The starting design is a nanobody that sits against a helical face of heme oxygenase from Corynebacterium, the enzyme that opens heme to make biliverdin.

Target sequence: MSAPIVERPTTPLSQLLREGTMAAHQDAEESDFMAQLLDGHLNTRAAHLLTGQLGFVYEALEDAMRAVADSPAVATIYDPNLERVPALRSDLENMLGAEWESHVTMLPATARYVARLRGLAEQGDALRLIAHHYVRYLGDISGGQVIRKRLHGLYGISMDHLLFYDFAAIGKIPPYRTNYRKSLDALPLDHASQQVLVEEAKKAFAFNSAVFAELQASISTK

Starting nanobody: EVQLLESGGGLVQPGGSLRLSCAASGRTPSFAVMAWFRQAPGKERELVSEIFLRGATNYADSVKGRFTISRDNSKNTLYLQMNSLKPEDTAVYYCNAISTFLPDGGNYWGQGTLVTVSS

Folding the sequences together gives this model.
């Protein structure tokens, strides 16, 4: 016997995303790989391996976002100043040398993540791609500053070799994040579409946690 | 909404001790780092100490050996034990907590607690 449903205005999408992804975020934040990396218990090779996987993920994400950039929903959040591939290529060349491409290998978890992004782009699924954009870029613009400082201080990696974490082109982060949240909340989505976006954001965190788990396993077998 | 509440500030004589606490309330995310900052009158806010999820710490040179940071992850509570206090330690002390990977935000500040070291 169901209780009466109270008919109220739609909860803002940004609140649904924050609340609906809390457990998935906790799994990523508390992953053994990331926690050990930030605590100083790993090494420069671990940082290089992470950067390599990010290269594959961001190449796929940025290609996917460009493929749907003309969608009205995507146009409100799409921003070339967020894009990371040139910075990642520079970082990888600096970390691994001119032949860096021969030194990076896509992990199975990374391949599944890339396949999801490419599949969404092929289907023109702008809504689900917004979820991945939200999880990756907004997650990295604040957390990346902490990660950059720790990698430099703990492992001696030059700040000039950590350009992935440099988001100076977007200006100040707090107002950028506020404007992004307002754009999400202004999307004219019904409840079902909001739930689709929240569920995809949970998957985006899970893909990242799977990459961290496989990075951890690859270090343990050495 | 996450809220950070500092406590334990007060007036103490030089050489004395205080223990600051910061409790996180609300539906809190996991915090990659928690920290104490301080701001003396007319000065910029400065990092005092920080502690990461698995316990690694960092201290400003001015407080090394006198201050000890700790955190209780099960209670989302941050502590600062301040010993051998000096007049130069007089400031408002702020709790800071940061989650990485949190798109909607993840940088939280408390309102501060005043520490006065009176010579």
């Amino acid at each position: 016997m169901s209780a009466p449903i109270v008919e109220r205005p739609t909860t803002p999408l940004s609140q649904l995303l924050r609340e609906g992804t809390m457990a998935a975020h906790q799994d990523a934040e508390e992953s053994d790989f990331m926690a050990q990396l930030l605590d100083g218990h790993l090494n420069t090779r671990a940082a290089h391996l992470l950067t390599g996987q990010l290269g594959f993920v961001y190449e796929a994400l940025e290609d996917a976002m460009r493929a749907v950039a003309d969608s009205p929903a995507v146009a409100t959040i799409y921003d070339p100043n967020l894009e990371r591939v040139p910075a990642l290529r520079s970082d990888l060349e600096n970390m691994l040398g001119a032949e860096w491409e021969s030194h990076v290998t896509m992990l199975p978890a990374t391949a599944r993540y890339v396949a999801r992004l490419r599949g969404l782009a092929e289907q023109g699924d702008a809504l689900r791609l917004i979820a991945h954009h939200y999880v990756r870029y907004l997650g990295d613009i604040s957390g990346g500053q902490v990660i950059r400082k720790r990698l430099h201080g703990l492992y001696g990696i030059s700040m000039d070799h950590l350009l992935f974490y440099d988001f100076a082109a977007i200006g100040k982060i707090p107002p950028y994040r506020t404007n992004y949240r307002k754009s999400l909340d202004a999307l004219p989505l019904d409840h079902a579409s909001q739930q689709v976006l929240v569920e995809e954001a949970k998957k985006a965190f899970a893909f990242n946690s799977a990459v961290f788990a496989e990075l951890q396993a690859s270090i343990s077998t050495k | 909404e996450v809220q950070l509440l500092e406590s334990g500030g007060g007036l103490v004589q030089p050489g004395g001790s205080l223990r600051l606490s910061c409790a996180a309330s609300g539906r809190t995310p996991s915090f990659a780092v928690m920290a104490w900052f301080r701001q003396a009158p007319g000065k910029e806010r400065e990092l005092v100490s920080e502690i990461f999820l698995r316990g690694a710490t960092n201290y400003a040179d001015s407080v090394k050996g006198r201050f000890t940071i700790s955190r209780d992850n099960s209670k989302n509570t941050l502590y600062l034990q301040m010993n051998s206090l000096k007049p130069e330690d007089t400031a408002v002390y702020y709790c800071n907590a940061i989650s990485t990977f949190l798109p909607d935000g993840g940088n939280y500040w408390g309102q501060g607690t005043l520490v006065t070291v009176s010579s």

Residues are numbered sequentially along each chain, not by an antibody scheme. All structures and binding outcomes here come from prediction, not measurement.

CDR3 makes the broadest contact. Its Phe101 lies among the target's Ala28, Glu29, Met34, Ile147 and Phe212, its Pro103 rests near Tyr134, Leu138 and Phe205, and its Asp104 pairs with Arg18 and Arg181. From CDR2, Arg54 forms a salt bridge with the target's Asp32, while Ser30 of CDR1 hydrogen-bonds to the target's Glu30. Each step mutates the best design so far, which I call the reference.

We begin with Leu53 to Met in CDR2, and the predicted outcome is a gain of affinity. Leucine touches only the target's Glu30, whereas the longer, more flexible methionine also reaches Glu29. The binder's Ala32 and Leu102 gain backbone hydrogen bonds to the target's Glu29 and Ser142, although CDR1 gives up some packing on Met22 and Gln26. A small reseating of the loops may therefore contribute. This design becomes the reference.

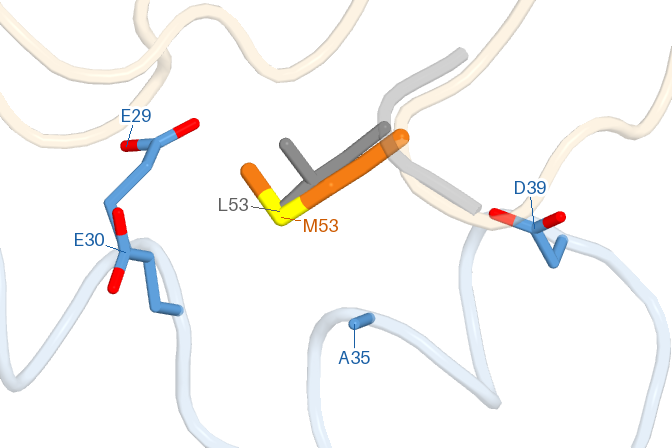
Leu53 to Met beside the target's Glu29, Glu30, Ala35 and Asp39, with the old side chain gray, the new one orange and target residues blue. In every panel, a dashed line is a polar contact in that particular model; the text goes by what most predictions agree on, which may be fewer bonds.

Leu102 to Asp, in CDR3, computes as flat for binding. Aspartate keeps the contact with the target's His25 and the backbone bond to Ser142, and adds a salt bridge to Arg18. The cost of desolvating a carboxylate may cancel that benefit. The reference stays.

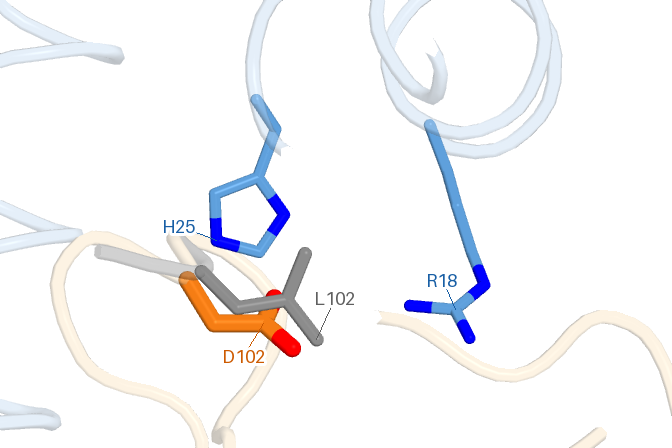
Leu102 to Asp with the target's Arg18 and His25.

After Arg54 to His together with Phe101 to Val, the binder is expected to show a large loss in affinity. It no longer settles into a reliable pose. Histidine lacks the reach and dependable charge that arginine offers the target's Asp32, and valine is much smaller than the ring lying against Met34 and Phe212. Either could be responsible, and both are dropped.

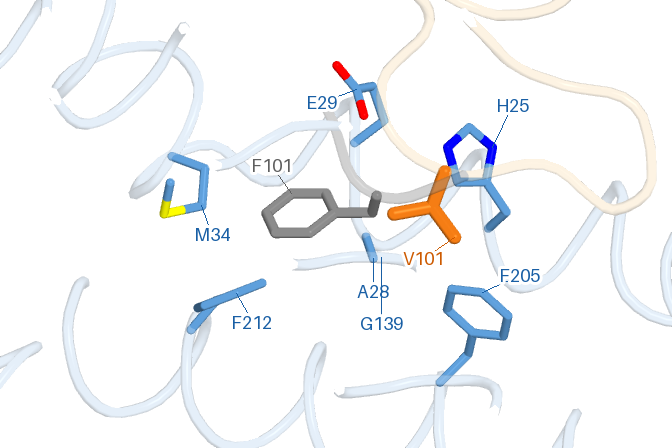
Phe101 to Val, overlaid on the earlier pose, near the target's His25, Ala28, Glu29, Met34, Phe205 and Phe212.

Arg27 to Lys in CDR1, combined with Arg54 to Ser, is predicted to be strongly unfavorable. Arg27 only grazes the target, and lysine actually gains a salt bridge to its Glu19. Serine hydrogen-bonds to the target's Asp39 but loses the Asp32 salt bridge, and the backbone bonds from the binder's Gly55 and Ala56 to Asp39 disappear. I suspect the loosened CDR2, though the pair does not separate the two effects. Neither is kept.

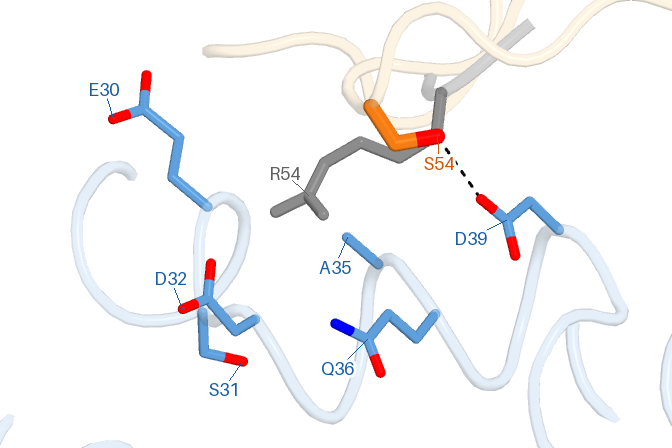
Arg54 to Ser near the target's Glu30, Asp32, Ala35, Gln36 and Asp39.

Changing Pro29 to Phe in CDR1 sharply decreases modelled affinity. Proline only brushes the target's Met22 and His25, yet the variant has no convincing placement. Such light contacts do not explain the loss, so perhaps proline shapes the loop, or the larger ring is hard to accommodate. Proline stays.

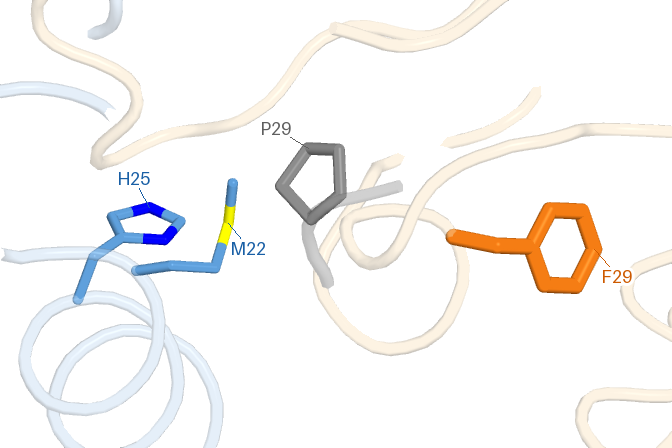
Pro29 to Phe, overlaid on the earlier pose, with the target's Met22 and His25.

Phe31 to Leu, in the same loop, comes out as affinity-reducing in the prediction. Both side chains make only glancing contact with the target's Glu29, and the binder's Ser30 even regains Gln26. The contacts give no explanation, though the ring may support the loop from within. We keep phenylalanine.

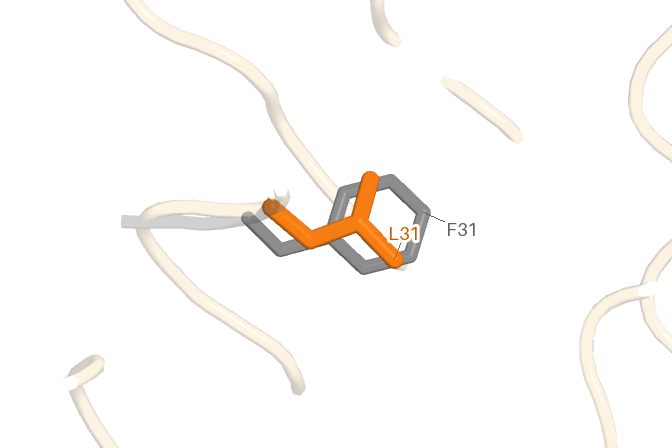
Phe31 to Leu, with no target residue close enough to draw.

For Arg54 to Asn, the predicted outcome is a large loss of affinity. No well-defined complex emerges. Asparagine is short and neutral, so it cannot replace the salt bridge to the target's Asp32 and probably covers less of Ala35 and Asp39. Losing this arginine is thus costly on its own, which could account for both earlier pairs that removed it. The reference is unchanged.

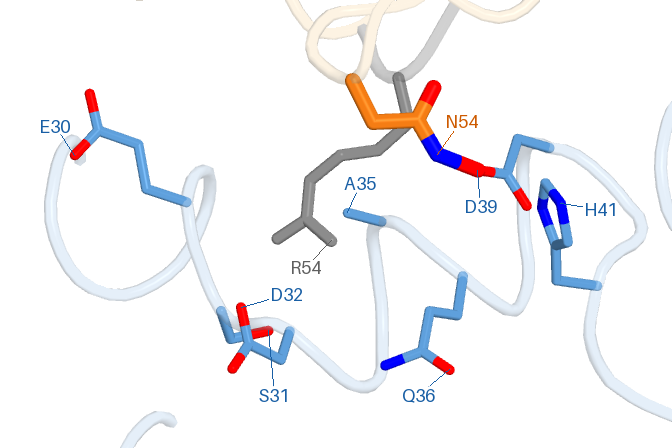
Arg54 to Asn near the target's Glu30, Asp32, Ala35, Asp39 and His41.

Phe101 to Asp with Pro103 to Arg computes as strongly negative for binding. The pose again becomes uncertain. Both mutations bring charge to largely nonpolar surfaces, the target's Met34 and Phe212 for the first and Tyr134, Leu138 and Phe205 for the second. Burying those charges is probably expensive, but I cannot divide the blame. Both are discarded.

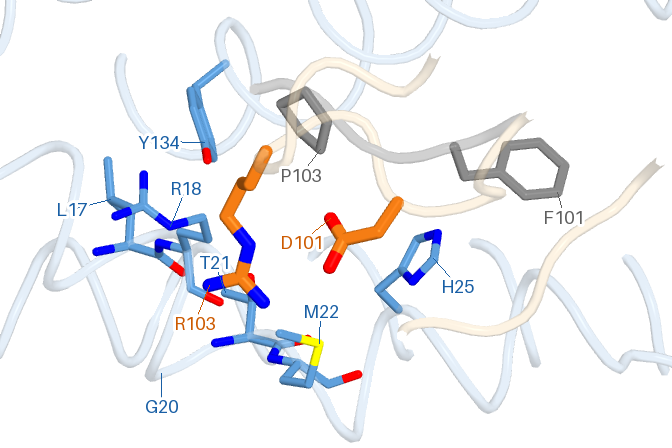
Pro103 to Arg and Phe101 to Asp, overlaid on the earlier pose, with target residues including Arg18, Met22, His25 and Tyr134.

With Phe52 to Tyr in CDR2, the binder should gain affinity over the reference, according to the prediction. The ring still lies against the target's Arg150 and now touches Leu38 too. No new hydrogen bond appears, so the hydroxyl seems to help by extending the packing. This becomes the reference.

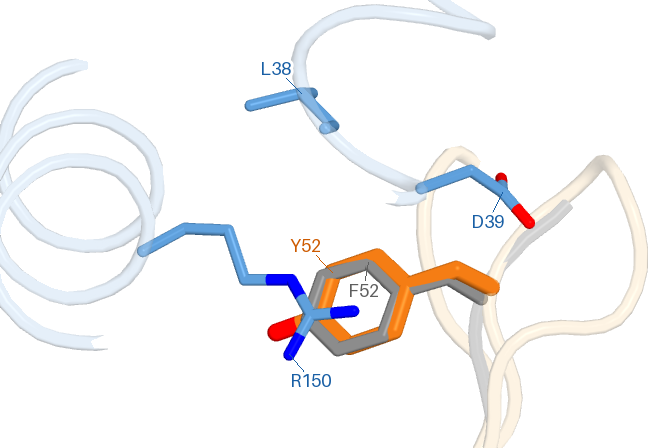
Phe52 to Tyr with the target's Leu38, Asp39 and Arg150.

Pro29 to Phe, now on the Tyr52 background, is predicted to be strongly unfavorable. Proline's light touch on the target's Met22 and His25 again gives way to an unresolved pose. The change in CDR2 evidently does not compensate, and proline remains.

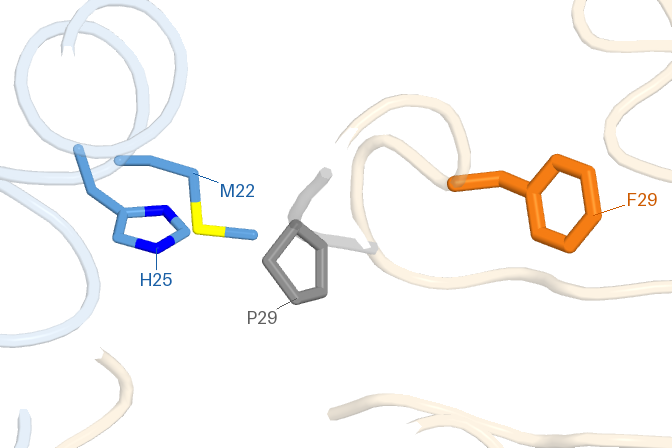
Pro29 to Phe, superimposed on the preceding pose, beside the target's Met22 and His25.

In CDR3, Thr100 to Lys greatly decreases computed affinity. Threonine hydrogen-bonds to the target's Glu29 and fits against Gly143, Val146 and Ile147, while the lysine variant finds no dependable pose. Despite the nearby glutamate, this spot appears too tight and nonpolar for a long, charged side chain. The mutation is dropped.

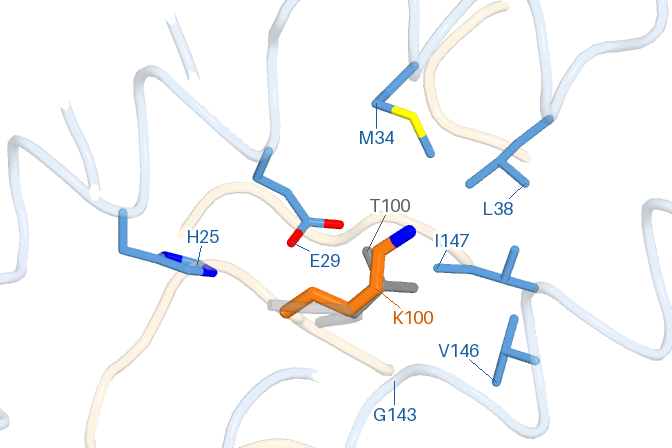
Thr100 to Lys, overlaid on the earlier pose, among the target's His25, Glu29, Gly143, Val146 and Ile147.

Leu102 to Val is modelled as affinity-reducing. Valine still touches the target's His25 but loses the backbone bond to Ser142. The binder's Asp104 also loses packing on Arg18, and new backbone bonds to the target's Arg177 do not compensate. Leucine and aspartate both keep the Ser142 bond, so valine's branching next to the backbone may be shifting the loop. Leucine stays.

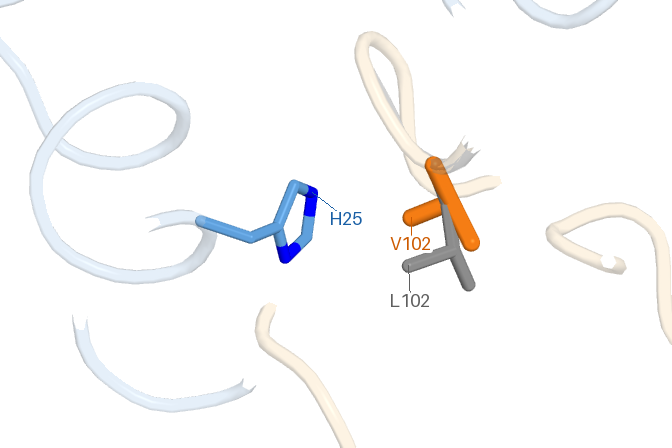
Leu102 to Val beside the target's His25.

For Ser30 to Thr with Met53 back to Leu, the predicted outcome is essentially no change in affinity. Threonine preserves the hydrogen bond to the target's Glu30. Leucine gives up the Glu29 contact and the binder's Ala32 loses its backbone bond there, while Arg54 gains a bond to the Glu30 backbone. These changes may balance, which cautions against treating methionine as essential. The reference stands.

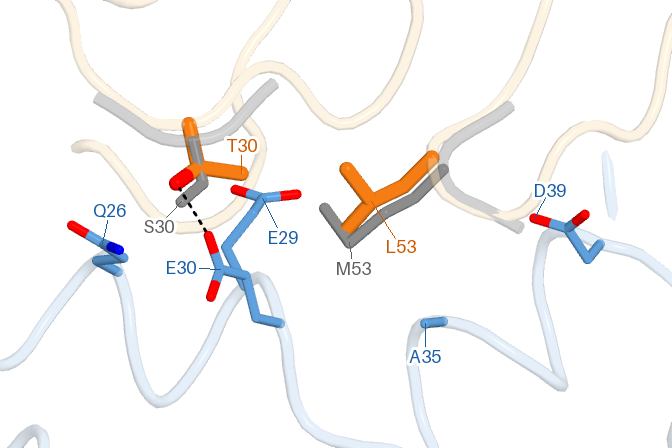
Ser30 to Thr and Met53 to Leu near the target's Gln26, Glu29, Glu30, Ala35 and Asp39.

Thr100 to Ile together with Leu102 to Asp computes as positive for binding. Isoleucine keeps the backbone bond to the target's Glu29 and offers a wholly nonpolar surface to Gly143, Val146 and Ile147. Threonine's side-chain bond is lost, but the binder's Ser99 now hydrogen-bonds to Glu29, and Pro29 settles against the target's Met22. Asp102 retains the His25 and Ser142 contacts, this time without a salt bridge. Its earlier neutrality points toward isoleucine as the cause, but isoleucine is not tested alone. Both pass into the new reference.

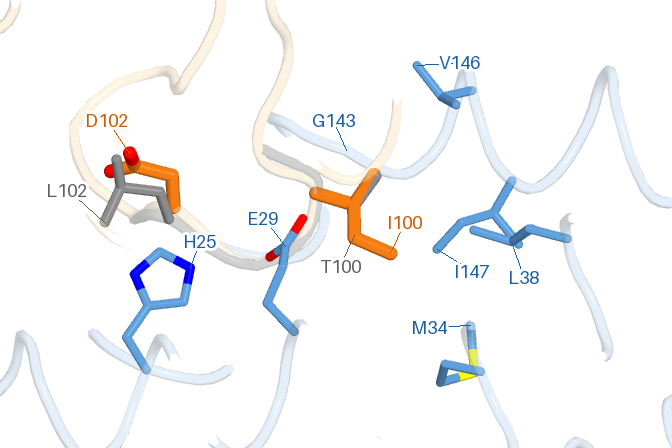
Thr100 to Ile and Leu102 to Asp, with target residues including His25, Glu29, Gly143, Val146 and Ile147.

After Pro29 to Phe on this background, the binder is expected to lose affinity, though less severely than before. Proline by now rests on the target's Met22, His25 and Gln26, whereas phenylalanine makes no lasting contact. CDR1 rearranges: Arg27 and Phe31 engage the target's Glu29, while Ala32 loses its backbone bond to it. This fits a role for proline in holding the loop's shape, and it is retained.

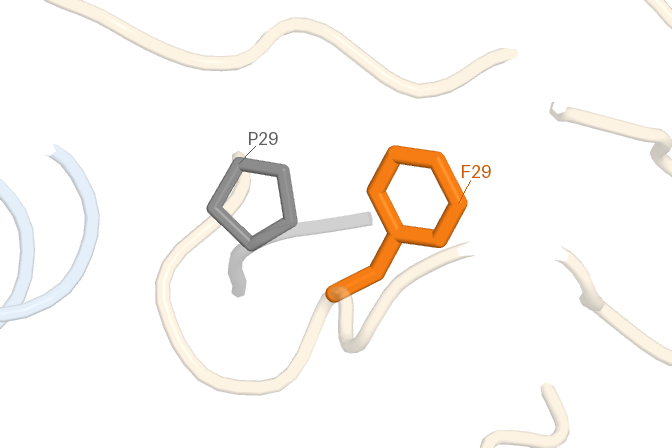
Pro29 to Phe, with the old binder overlaid on the new pose and no target residue close enough to draw.

Ser30 to Thr alone is predicted to be neutral for binding. The hydroxyl still bonds to the target's Glu30, while the Glu29 contact is lost. The extra methyl seems to add nothing useful, so serine stays.

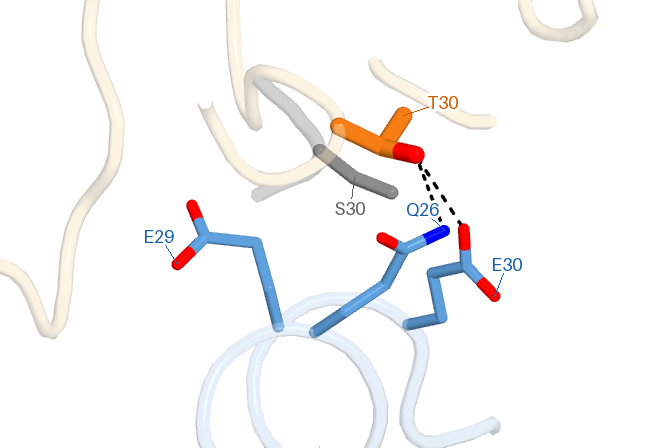
Ser30 to Thr with the target's Gln26, Glu29 and Glu30.

The best design carries Phe52 to Tyr, Leu53 to Met, Thr100 to Ile and Leu102 to Asp. It has a confidently modelled interface and is predicted to bind far better than the start.

Final nanobody: EVQLLESGGGLVQPGGSLRLSCAASGRTPSFAVMAWFRQAPGKERELVSEIYMRGATNYADSVKGRFTISRDNSKNTLYLQMNSLKPEDTAVYYCNAISIFDPDGGNYWGQGTLVTVSS

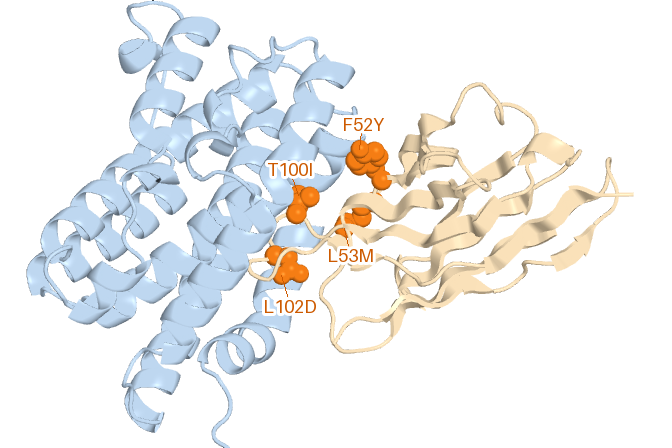
The final complex, with the target pale blue, the binder pale orange and side chains that differ from the start as orange spheres.

For this target, the predictions favor a mostly nonpolar CDR3 core with polar anchors around it. Binder position 100 suits a compact side chain such as isoleucine against the target's Val146 and Ile147. Phe101 and Pro103 cover the neighboring hydrophobic surfaces and look worth keeping, although neither is mutated alone. In CDR2, the predictions favor arginine at 54 for the target's Asp32, backbone bonds to Asp39, tyrosine at 52 against Leu38 and Arg150, and, less firmly, methionine at 53. In CDR1 they favor Pro29, Phe31 and a small hydroxyl side chain at 30 for the target's Glu30. Position 102 accepts leucine or aspartate, and Asp104 pairs with the target's Arg18. They disfavor charge at 100 or at 101 and 103 together, shorter replacements for Arg54, valine at 102 and phenylalanine at 29.